The target is a TIR domain-containing protein from Clostridium.

Target sequence: MKTYNIFISHAWDYNSDYYRLVEKLKNEPYFYFKNYSVPEHDALKTKTDKELEEALYRQIAPVSAVLIIAGMYYNHRKWIQKEIEIAQFYNKPIIVIKPWGAERLPSELNNFVQVNWQINSIVNAIKTYS

Starting nanobody, numbered sequentially along the chain: QVQLQESGGGLVQPGGSLRLSCAASGSISRLLAMGWYRQTPGNQRELVATINRAGFARYADSLKGRFTISRENAENTVYLQMNSLKPEDTAIYYCKYRVILPGFRTEDYWGQGTQVTVSS

Structure prediction before any mutation:
Amino acid sequence: MKTYNIFISHAWDYNSDYYRLVEKLKNEPYFYFKNYSVPEHDALKTKTDKELEEALYRQIAPVSAVLIIAGMYYNHRKWIQKEIEIAQFYNKPIIVIKPWGAERLPSELNNFVQVNWQINSIVNAIKTYS
Amino acid sequence: QVQLQESGGGLVQPGGSLRLSCAASGSISRLLAMGWYRQTPGNQRELVATINRAGFARYADSLKGRFTISRENAENTVYLQMNSLKPEDTAIYYCKYRVILPGFRTEDYWGQGTQVTVSS
């Protein structure tokens, strides 16, 4: 029985999409994971961009996969790009969760593995690419 | 286009030290990583160490503590300090430079290699 270490790219924005995804993952039977996304209160304690970046390196280094909520990308481009680059440096799988409904996928993310906002698709992708 | 040139290889006795350097020419684009790989005859190239623009380094587990990777920002130069060298460190050492292209695609550039020989 495998436990997956997951980083969810959310650029320190703990909006409803982030929490919705975390709850979907928690509720999936027979899927076990650890959430390596930076906790909300720890992000508030970080004083500089350098300290935030160092935290991202620590959190991403041990993960099985990095998930990107595509709907958050344009409003948080600076930090999500940095999270992507850190994942690429560590050779981590990157899985893009497509925007809800009719929203367009950011064109910069087109070359990554993409899944719909459906728990079966997300969990299957984590298992396949980890 | 990026061209890489390694230097600093050579013959050294066991227990000795060498410092490899790699200079990159061409476009100063979005650098993801610079690093060192090594290859012995009949084998695949294996990772020695990599370093990114922010100074974070990765090492092959077996080499940590003896080898140190570093870089010089102004000249796109990467260094490998090799201490306590052993005969099993004998190999061709290659510099590699990885860049990020539009859409987060990556492209690797390799140097021509420099021979390191550790022998009595």
């Amino acid at each position: 029985m495998k436990t997956y270490n997951i980083f969810i790219s959310h650029a320190w924005d703990y909006n409803s999409d982030y929490y919705r995804l975390v709850e979907k993952l928690k509720n999936e039977p027979y899927f076990y994971f650890k959430n390596y996304s930076v906790p909300e209160h720890d992000a508030l304690k970080t004083k500089t961009d350098k300290e935030l970046e160092e935290a991202l390196y620590r959190q991403i280094a041990p993960v099985s996969a990095v998930l990107i909520i595509a709907g958050m990308y344009y409003n948080h481009r600076k930090w999500i790009q940095k999270e992507i680059e850190i994942a690429q440096f560590y050779n981590k799988p990157i899985i893009v969760i497509k925007p809800w409904g009719a929203e367009r996928l950011p064109s910069e993310l087109n070359n990554f593995v993409q899944v719909n906002w459906q728990i079966n698709s997300i969990v299957n992708a984590i298992k396949t690419y980890s | 286009q990026v061209q890489l040139q390694e230097s600093g290889g050579g013959l050294v006795q066991p227990g000795g030290s060498l410092r490899l350097s790699c200079a990159a020419s061409g476009s100063i684009s979005r650098l993801l990583a610079m690093g060192w790989y090594r290859q012995t005859p009949g084998n695949q190239r294996e990772l020695v160490a990599t370093i990114n623009r922010a100074g974070f380094a990765r090492y092959a587990d077996s080499l940590k503590g003896r080898f140190t990777i570093s870089r010089e920002n102004a000249e796109n130069t990467v260094y490998l300090q090799m201490n306590s060298l052993k005969p099993e460190d004998t190999a061709i050492y290659y510099c590699k430079y990885r860049v990020i292209l539009p859409g987060f695609r990556t492209e690797d550039y390799w140097g021509q290699g420099t021979q390191v020989t550790v022998s009595s």

All structures and binding changes here are computed predictions, not measurements.

## Mutant 1: positions 52 and 100

Predicted affinity for the p.Asn52Thr + p.Ile100Val binder goes down. In CDR2, Asn52 hydrogen-bonds to target Tyr57; threonine still touches that ring but loses the bond. In CDR3, Ile100 rests against target Glu85, which the shorter valine only grazes. Either loss could matter, and we keep the starting design.

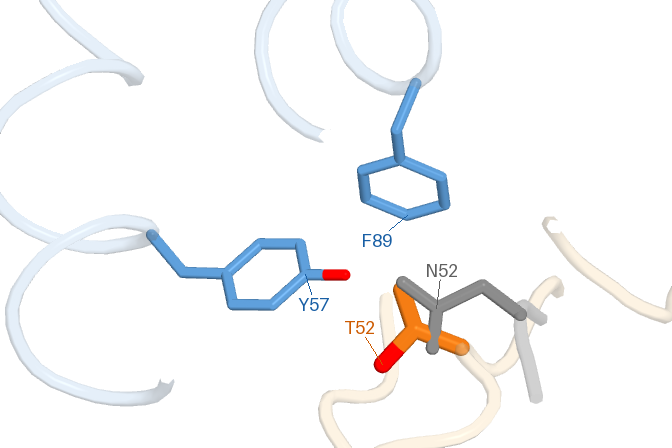
Here is p.Asn52Thr beside target Tyr57 and Phe89, with the old side chain gray, the new one orange and target residues blue. Throughout, dashed lines are the polar contacts of just the one model drawn; the description keeps to bonds found in a majority of the models.

## Mutant 2: position 52

For p.Asn52Leu alone, the predicted binding outlook is strongly negative. Leucine is about asparagine's size, but its side chain cannot hydrogen-bond to target Tyr57. That explanation is tentative, because the mutant cannot be placed reliably on the target.

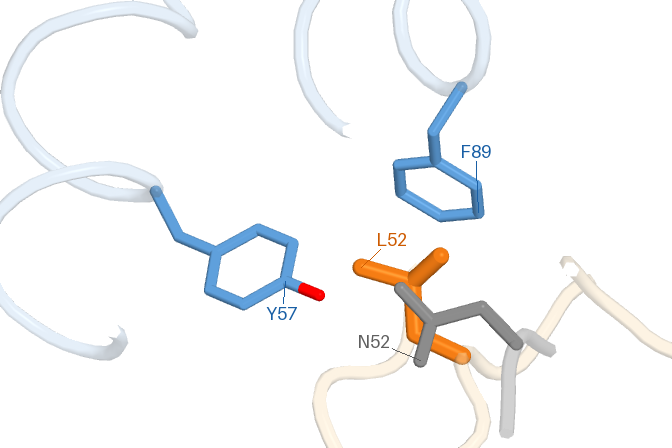
We see p.Asn52Leu with target Tyr57 and Phe89.

## Mutant 3: positions 57 and 58

With p.Ala57Ile + p.Arg58Ile, affinity is estimated to be higher than the starting design's. In CDR2, position 57 has no lasting target contact before or after, while Ile58 takes arginine's place against target Phe89 and Tyr90. A compact hydrophobic group may suit those rings, though we cannot separate the swaps. Both carry forward.

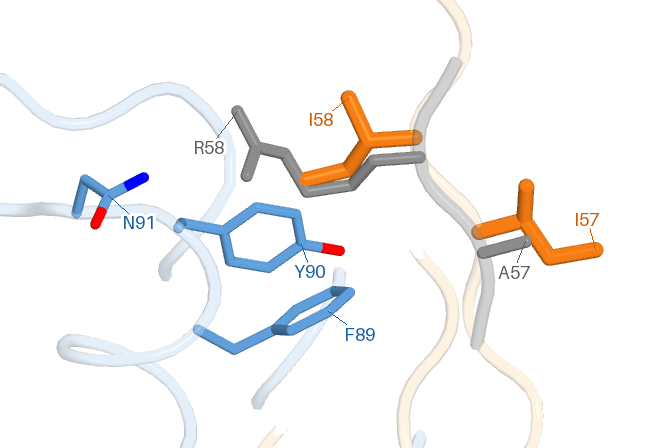
This is p.Ala57Ile + p.Arg58Ile with target Phe89, Tyr90 and Asn91.

## Mutant 4: positions 58 and 104

Once we make p.Ile58Val + p.Phe104Pro, the modelled interaction is severely undermined, and no trustworthy pose emerges. Beforehand, CDR3's Phe104 nestles among target Gln81, Ile84, Glu108 and Phe112, its backbone hydrogen-bonded to target Gln88. Proline could disrupt both packing and backbone, while valine shortens the binder's reach at 58.

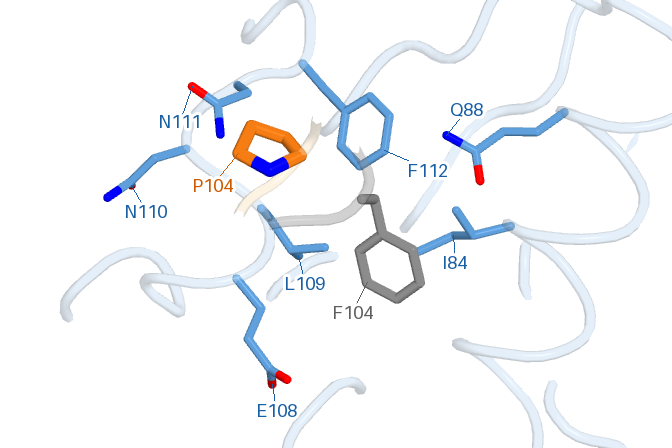
Overlaid on the earlier pose, p.Phe104Pro appears with target Ile84, Gln88 and Phe112.

## Mutant 5: positions 52 and 53

Put p.Asn52Leu + p.Arg53Ser on the binder, and predicted affinity falls far below the best design so far. Leu52 touches target Tyr57 and Phe89 without the hydrogen bond, and neither residue at 53 holds a stable contact. Binder Arg98 gains hydrogen bonds to the target backbone, apparently without compensating.

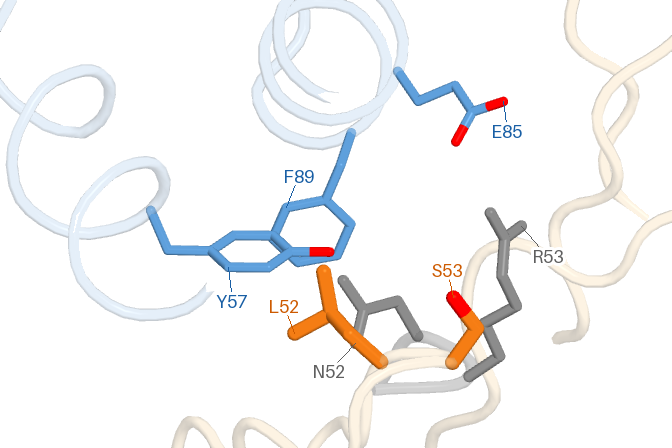
Here is p.Asn52Leu + p.Arg53Ser with target Tyr57, Glu85 and Phe89.

## Mutant 6: positions 54 and 104

Predicted affinity for p.Ala54Phe + p.Phe104Ser goes down sharply. In CDR2, Phe54 reaches beyond target Tyr57 to Lys50, Glu53 and Glu54. Binder Ser104 adds a hydrogen bond to target Glu108's backbone but lets go of target Gln81 and Ile84. Losing bulk at 104 plausibly outweighs the additions, although Phe54 could itself be harmful.

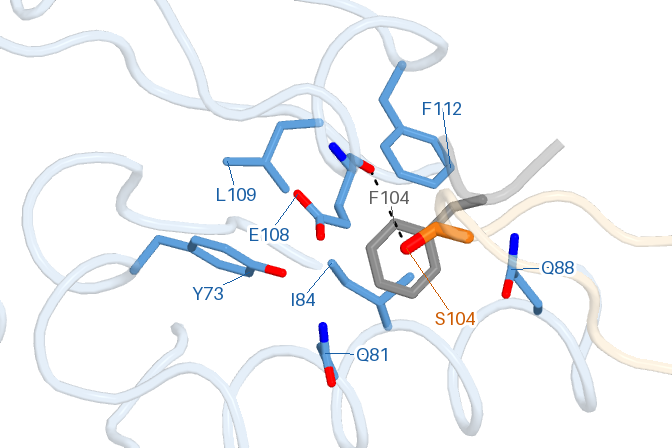
We see p.Phe104Ser with target Gln81, Ile84 and Glu108.

## Mutant 7: position 33

The computed binding outlook for p.Ala33Ile is strongly negative. This CDR1 position touches target Phe89 either way, but neighbouring Leu32 loses its contact with that ring, and binder Arg98 loses a hydrogen bond to target Asn91. The branched side chain probably crowds a spot sized for alanine.

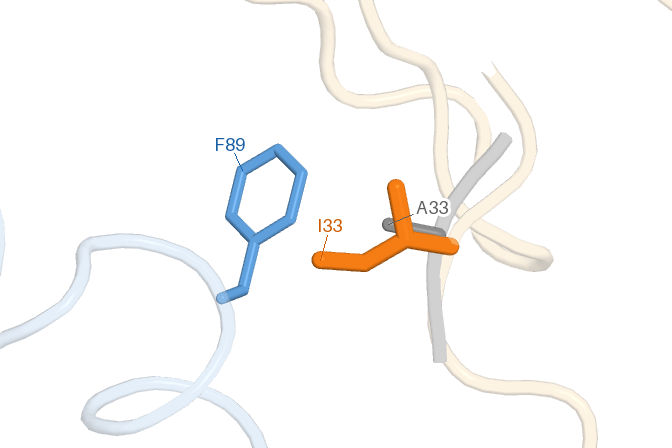
This is p.Ala33Ile beside target Phe89.

## Mutant 8: positions 32 and 53

The affinity of p.Leu32Lys + p.Arg53Tyr is estimated to be far lower than that of the best design so far. Binder Leu32 normally lies across target Glu85, Gln88 and Phe89, while Arg53 has no regular partner. Burying a charge at 32 may be costly, but with two swaps and no dependable pose, the cause stays open.

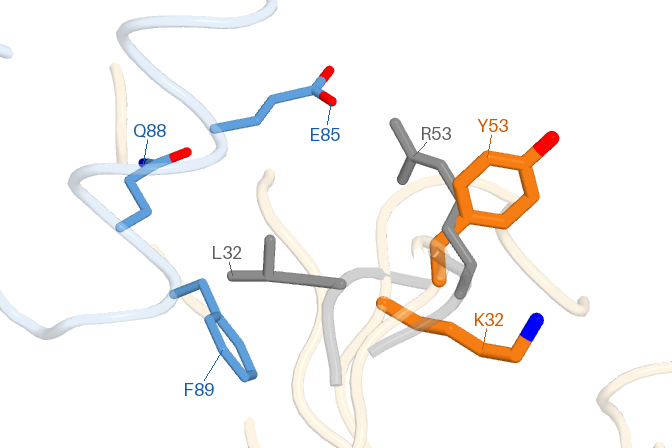
Overlaid on the earlier pose, p.Leu32Lys + p.Arg53Tyr appears with target Glu85, Gln88 and Phe89.

## Mutant 9: position 104

Once p.Phe104Leu is made, the predicted interaction is roughly preserved. Leucine gives up target Glu108 but keeps Gln81, Ile84, Phe112 and the backbone bond to Gln88. A sizeable hydrophobic group therefore seems adequate even without a ring. With no clear gain, we keep phenylalanine.

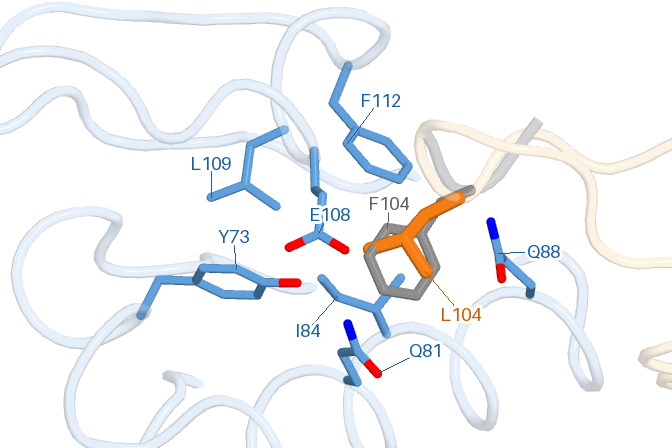
Here is p.Phe104Leu among target Gln81, Ile84 and Phe112.

## Mutant 10: positions 56 and 58

With p.Phe56Tyr + p.Ile58Arg on the binder, expected affinity about matches the best design so far. In CDR2, Tyr56 keeps target Tyr57 and Phe89 but loses Glu54, and nearby packing thins. Binder Arg58 adds a hydrogen bond to target Phe89's backbone. Gains and losses may cancel, and neither swap stays.

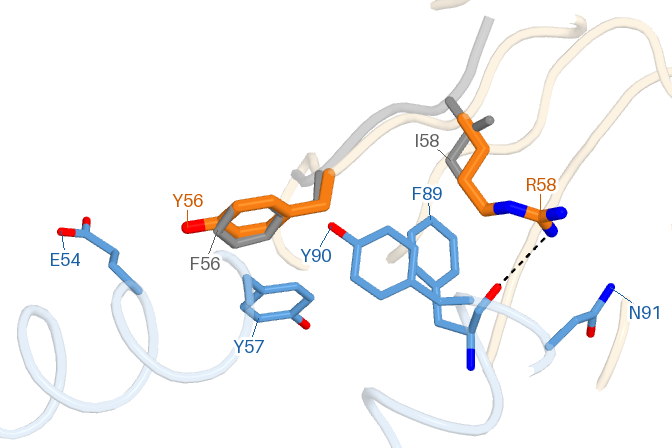
We see p.Phe56Tyr + p.Ile58Arg with target Glu54, Tyr57, Phe89 and Tyr90.

## Mutant 11: position 104

Predicted affinity for p.Phe104Tyr goes up. Tyrosine retains phenylalanine's contacts, adds packing against target Tyr73 and Leu109, and hydrogen-bonds to that same Tyr73. The likely advantage is that its hydroxyl finds a polar partner while the ring still fills the site. This swap joins the best design so far.

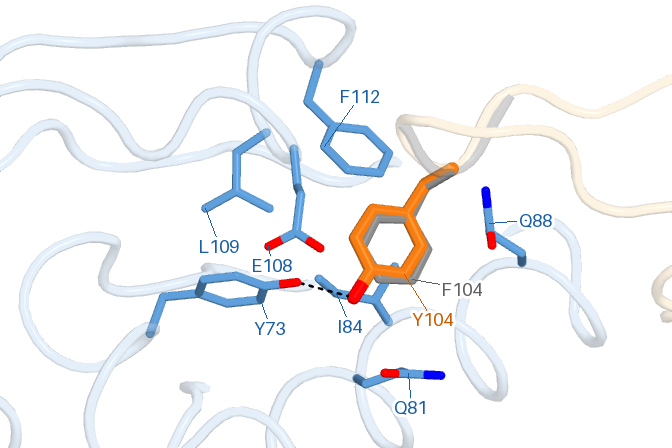
This is p.Phe104Tyr with target Tyr73, Ile84, Leu109 and Phe112.

## Mutant 12: positions 58 and 104

For p.Ile58Lys + p.Tyr104Phe, the predicted binding outlook is negative. The flexible, charged Lys58 only brushes target Phe89 and Tyr90, where isoleucine sits snugly. Binder Phe104 also forfeits the hydrogen bond to target Tyr73, so both swaps may contribute.

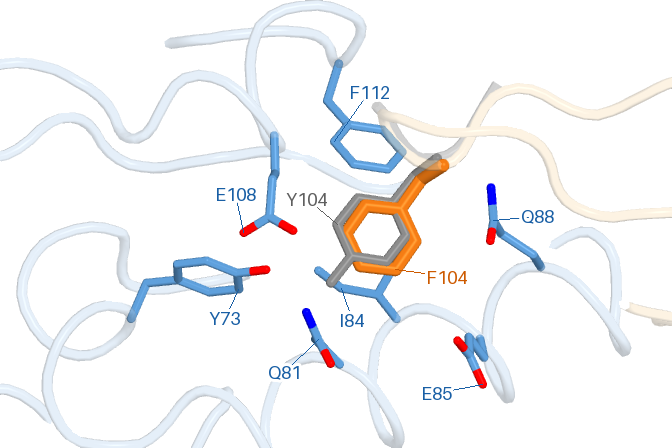
Here is p.Tyr104Phe with target Tyr73, Ile84 and Glu85.

## Mutant 13: positions 52 and 104

We estimate far lower affinity for p.Asn52Leu + p.Tyr104Phe than for the best design so far. Both new side chains still pack, but the hydrogen bonds to target Tyr57 and Tyr73 disappear, and binder Leu32, Phe56 and Ile58 shed some contacts. Hydrophobic contact seems a poor substitute for these polar links.

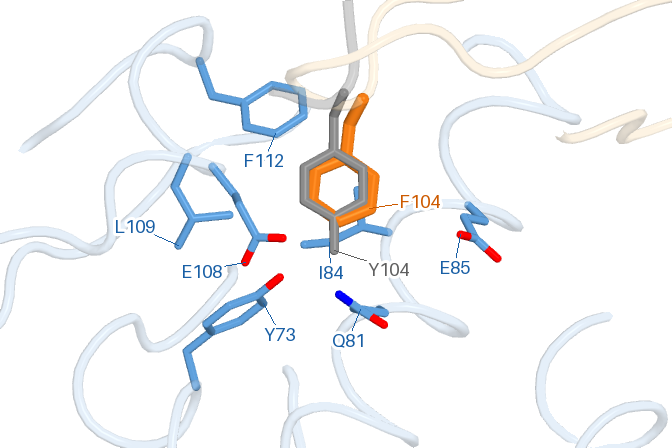
We see p.Tyr104Phe with target Tyr73, Leu109 and Phe112.

## Mutant 14: positions 105 and 106

Once we make p.Arg105Leu + p.Thr106Leu, the modelled interaction is strengthened. In CDR3, Leu105 leans on target Asn111 just as arginine does, while Leu106 settles against target Gln88, which threonine hardly reaches. Fuller packing may explain the gain, though removing arginine's charge could also help. We carry both forward.

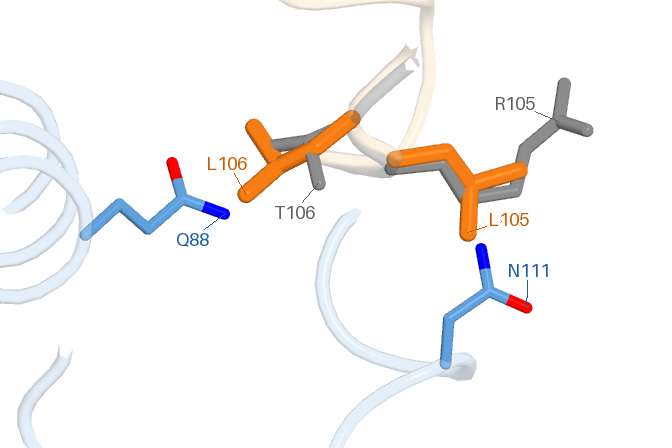
This is p.Arg105Leu + p.Thr106Leu with target Gln88 and Asn111.

## Mutant 15: positions 30 and 57

Put p.Arg30Ser + p.Ile57Met on the binder, and computed affinity is about level with the best design so far. CDR1 loses the salt bridge from Arg30 to target Glu85, while methionine, like isoleucine, only skims target Phe89. The bridge appears dispensable in this pairing, but neither swap is kept.

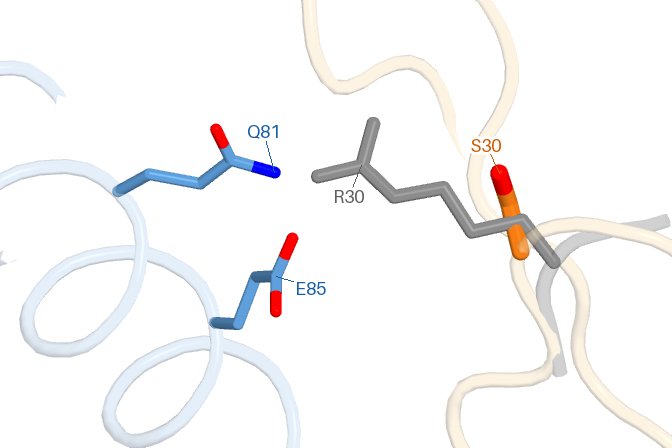
Here is p.Arg30Ser with target Gln81 and Glu85.

## Mutant 16: positions 56 and 104

Predicted affinity for p.Phe56Val + p.Tyr104Val goes down steeply. Small valines replace one ring lying against target Glu54 and Tyr57 and another reaching target Tyr73 and Phe112. Lost packing is a reasonable guess, but the pose is too uncertain to confirm it.

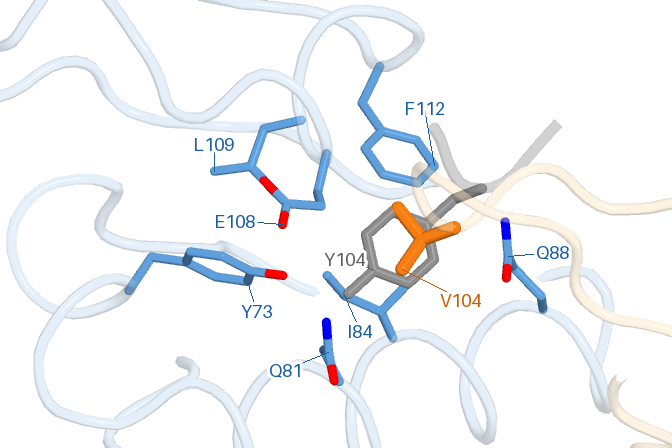
We see p.Tyr104Val with target Tyr73, Ile84 and Phe112.

## Mutant 17: positions 104 and 106

The expected binding outlook for p.Tyr104Arg + p.Leu106Pro is strongly negative. Arginine would bring charge toward the target's hydrophobic Ile84, Leu109 and Phe112, and proline could distort CDR3 beside target Gln88. Without a reliable pose, both remain conjectures.

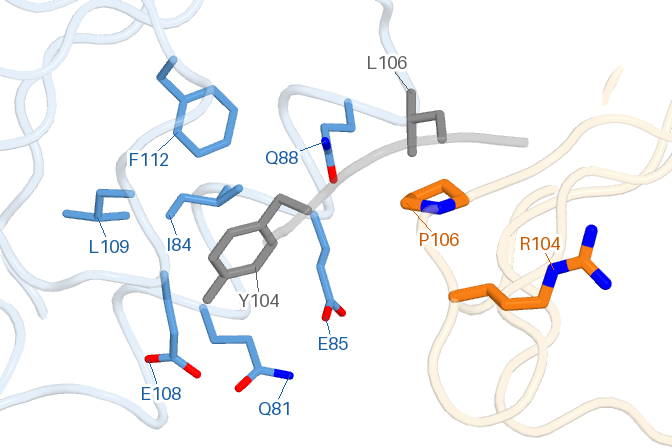
Overlaid on the earlier pose, p.Tyr104Arg + p.Leu106Pro appears with target Ile84, Gln88 and Phe112.

## Mutant 18: positions 52 and 104

The affinity of p.Asn52Ser + p.Tyr104Phe is estimated to be close to that of the best design so far. Serine preserves the hydrogen bond to target Tyr57, while phenylalanine loses the one to target Tyr73. Binder Arg53 gains a salt bridge with target Glu85, perhaps compensating, though it also nears the target's positive Lys82. Neither swap stays.

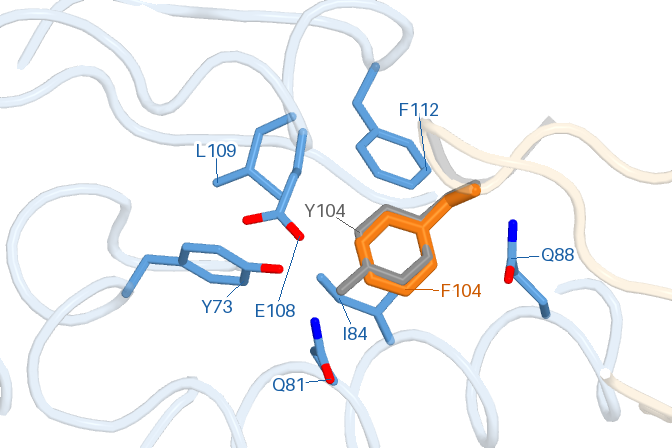
This is p.Tyr104Phe with target Tyr73, Gln88 and Phe112.

## What the predictions favor

The overall best design carries p.Ala57Ile + p.Arg58Ile + p.Phe104Tyr + p.Arg105Leu + p.Thr106Leu. Its interface is confidently modelled, and it is predicted to bind far better than the start.

Final sequence: QVQLQESGGGLVQPGGSLRLSCAASGSISRLLAMGWYRQTPGNQRELVATINRAGFIIYADSLKGRFTISRENAENTVYLQMNSLKPEDTAIYYCKYRVILPGYLLEDYWGQGTQVTVSS

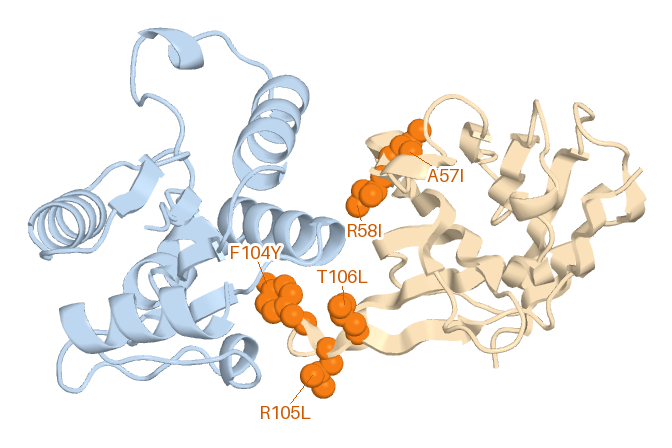
The whole complex shows the target in pale blue, the binder in pale orange and the changed side chains as orange spheres.

So what does this target want? In CDR3, the predictions favor a large, uncharged side chain at 104, against target Ile84 and Phe112. Leucine and phenylalanine serve, and tyrosine does best in a direct comparison, probably by bonding to target Tyr73. Leucines at binder positions 105 and 106 are favored as a pair.

Around the target's helical Tyr57, Phe89 and Tyr90, the predictions favor a small hydrogen-bonding residue at binder position 52, asparagine or possibly serine, amid hydrophobic packing from binder Leu32, Ala33, Phe56 and Ile58.

On the binder, they argue most directly against leucine at 52 and isoleucine at 33. With less certainty, since those swaps come in pairs, they also discourage lysine at 32 or 58, and small residues, proline or arginine at 104.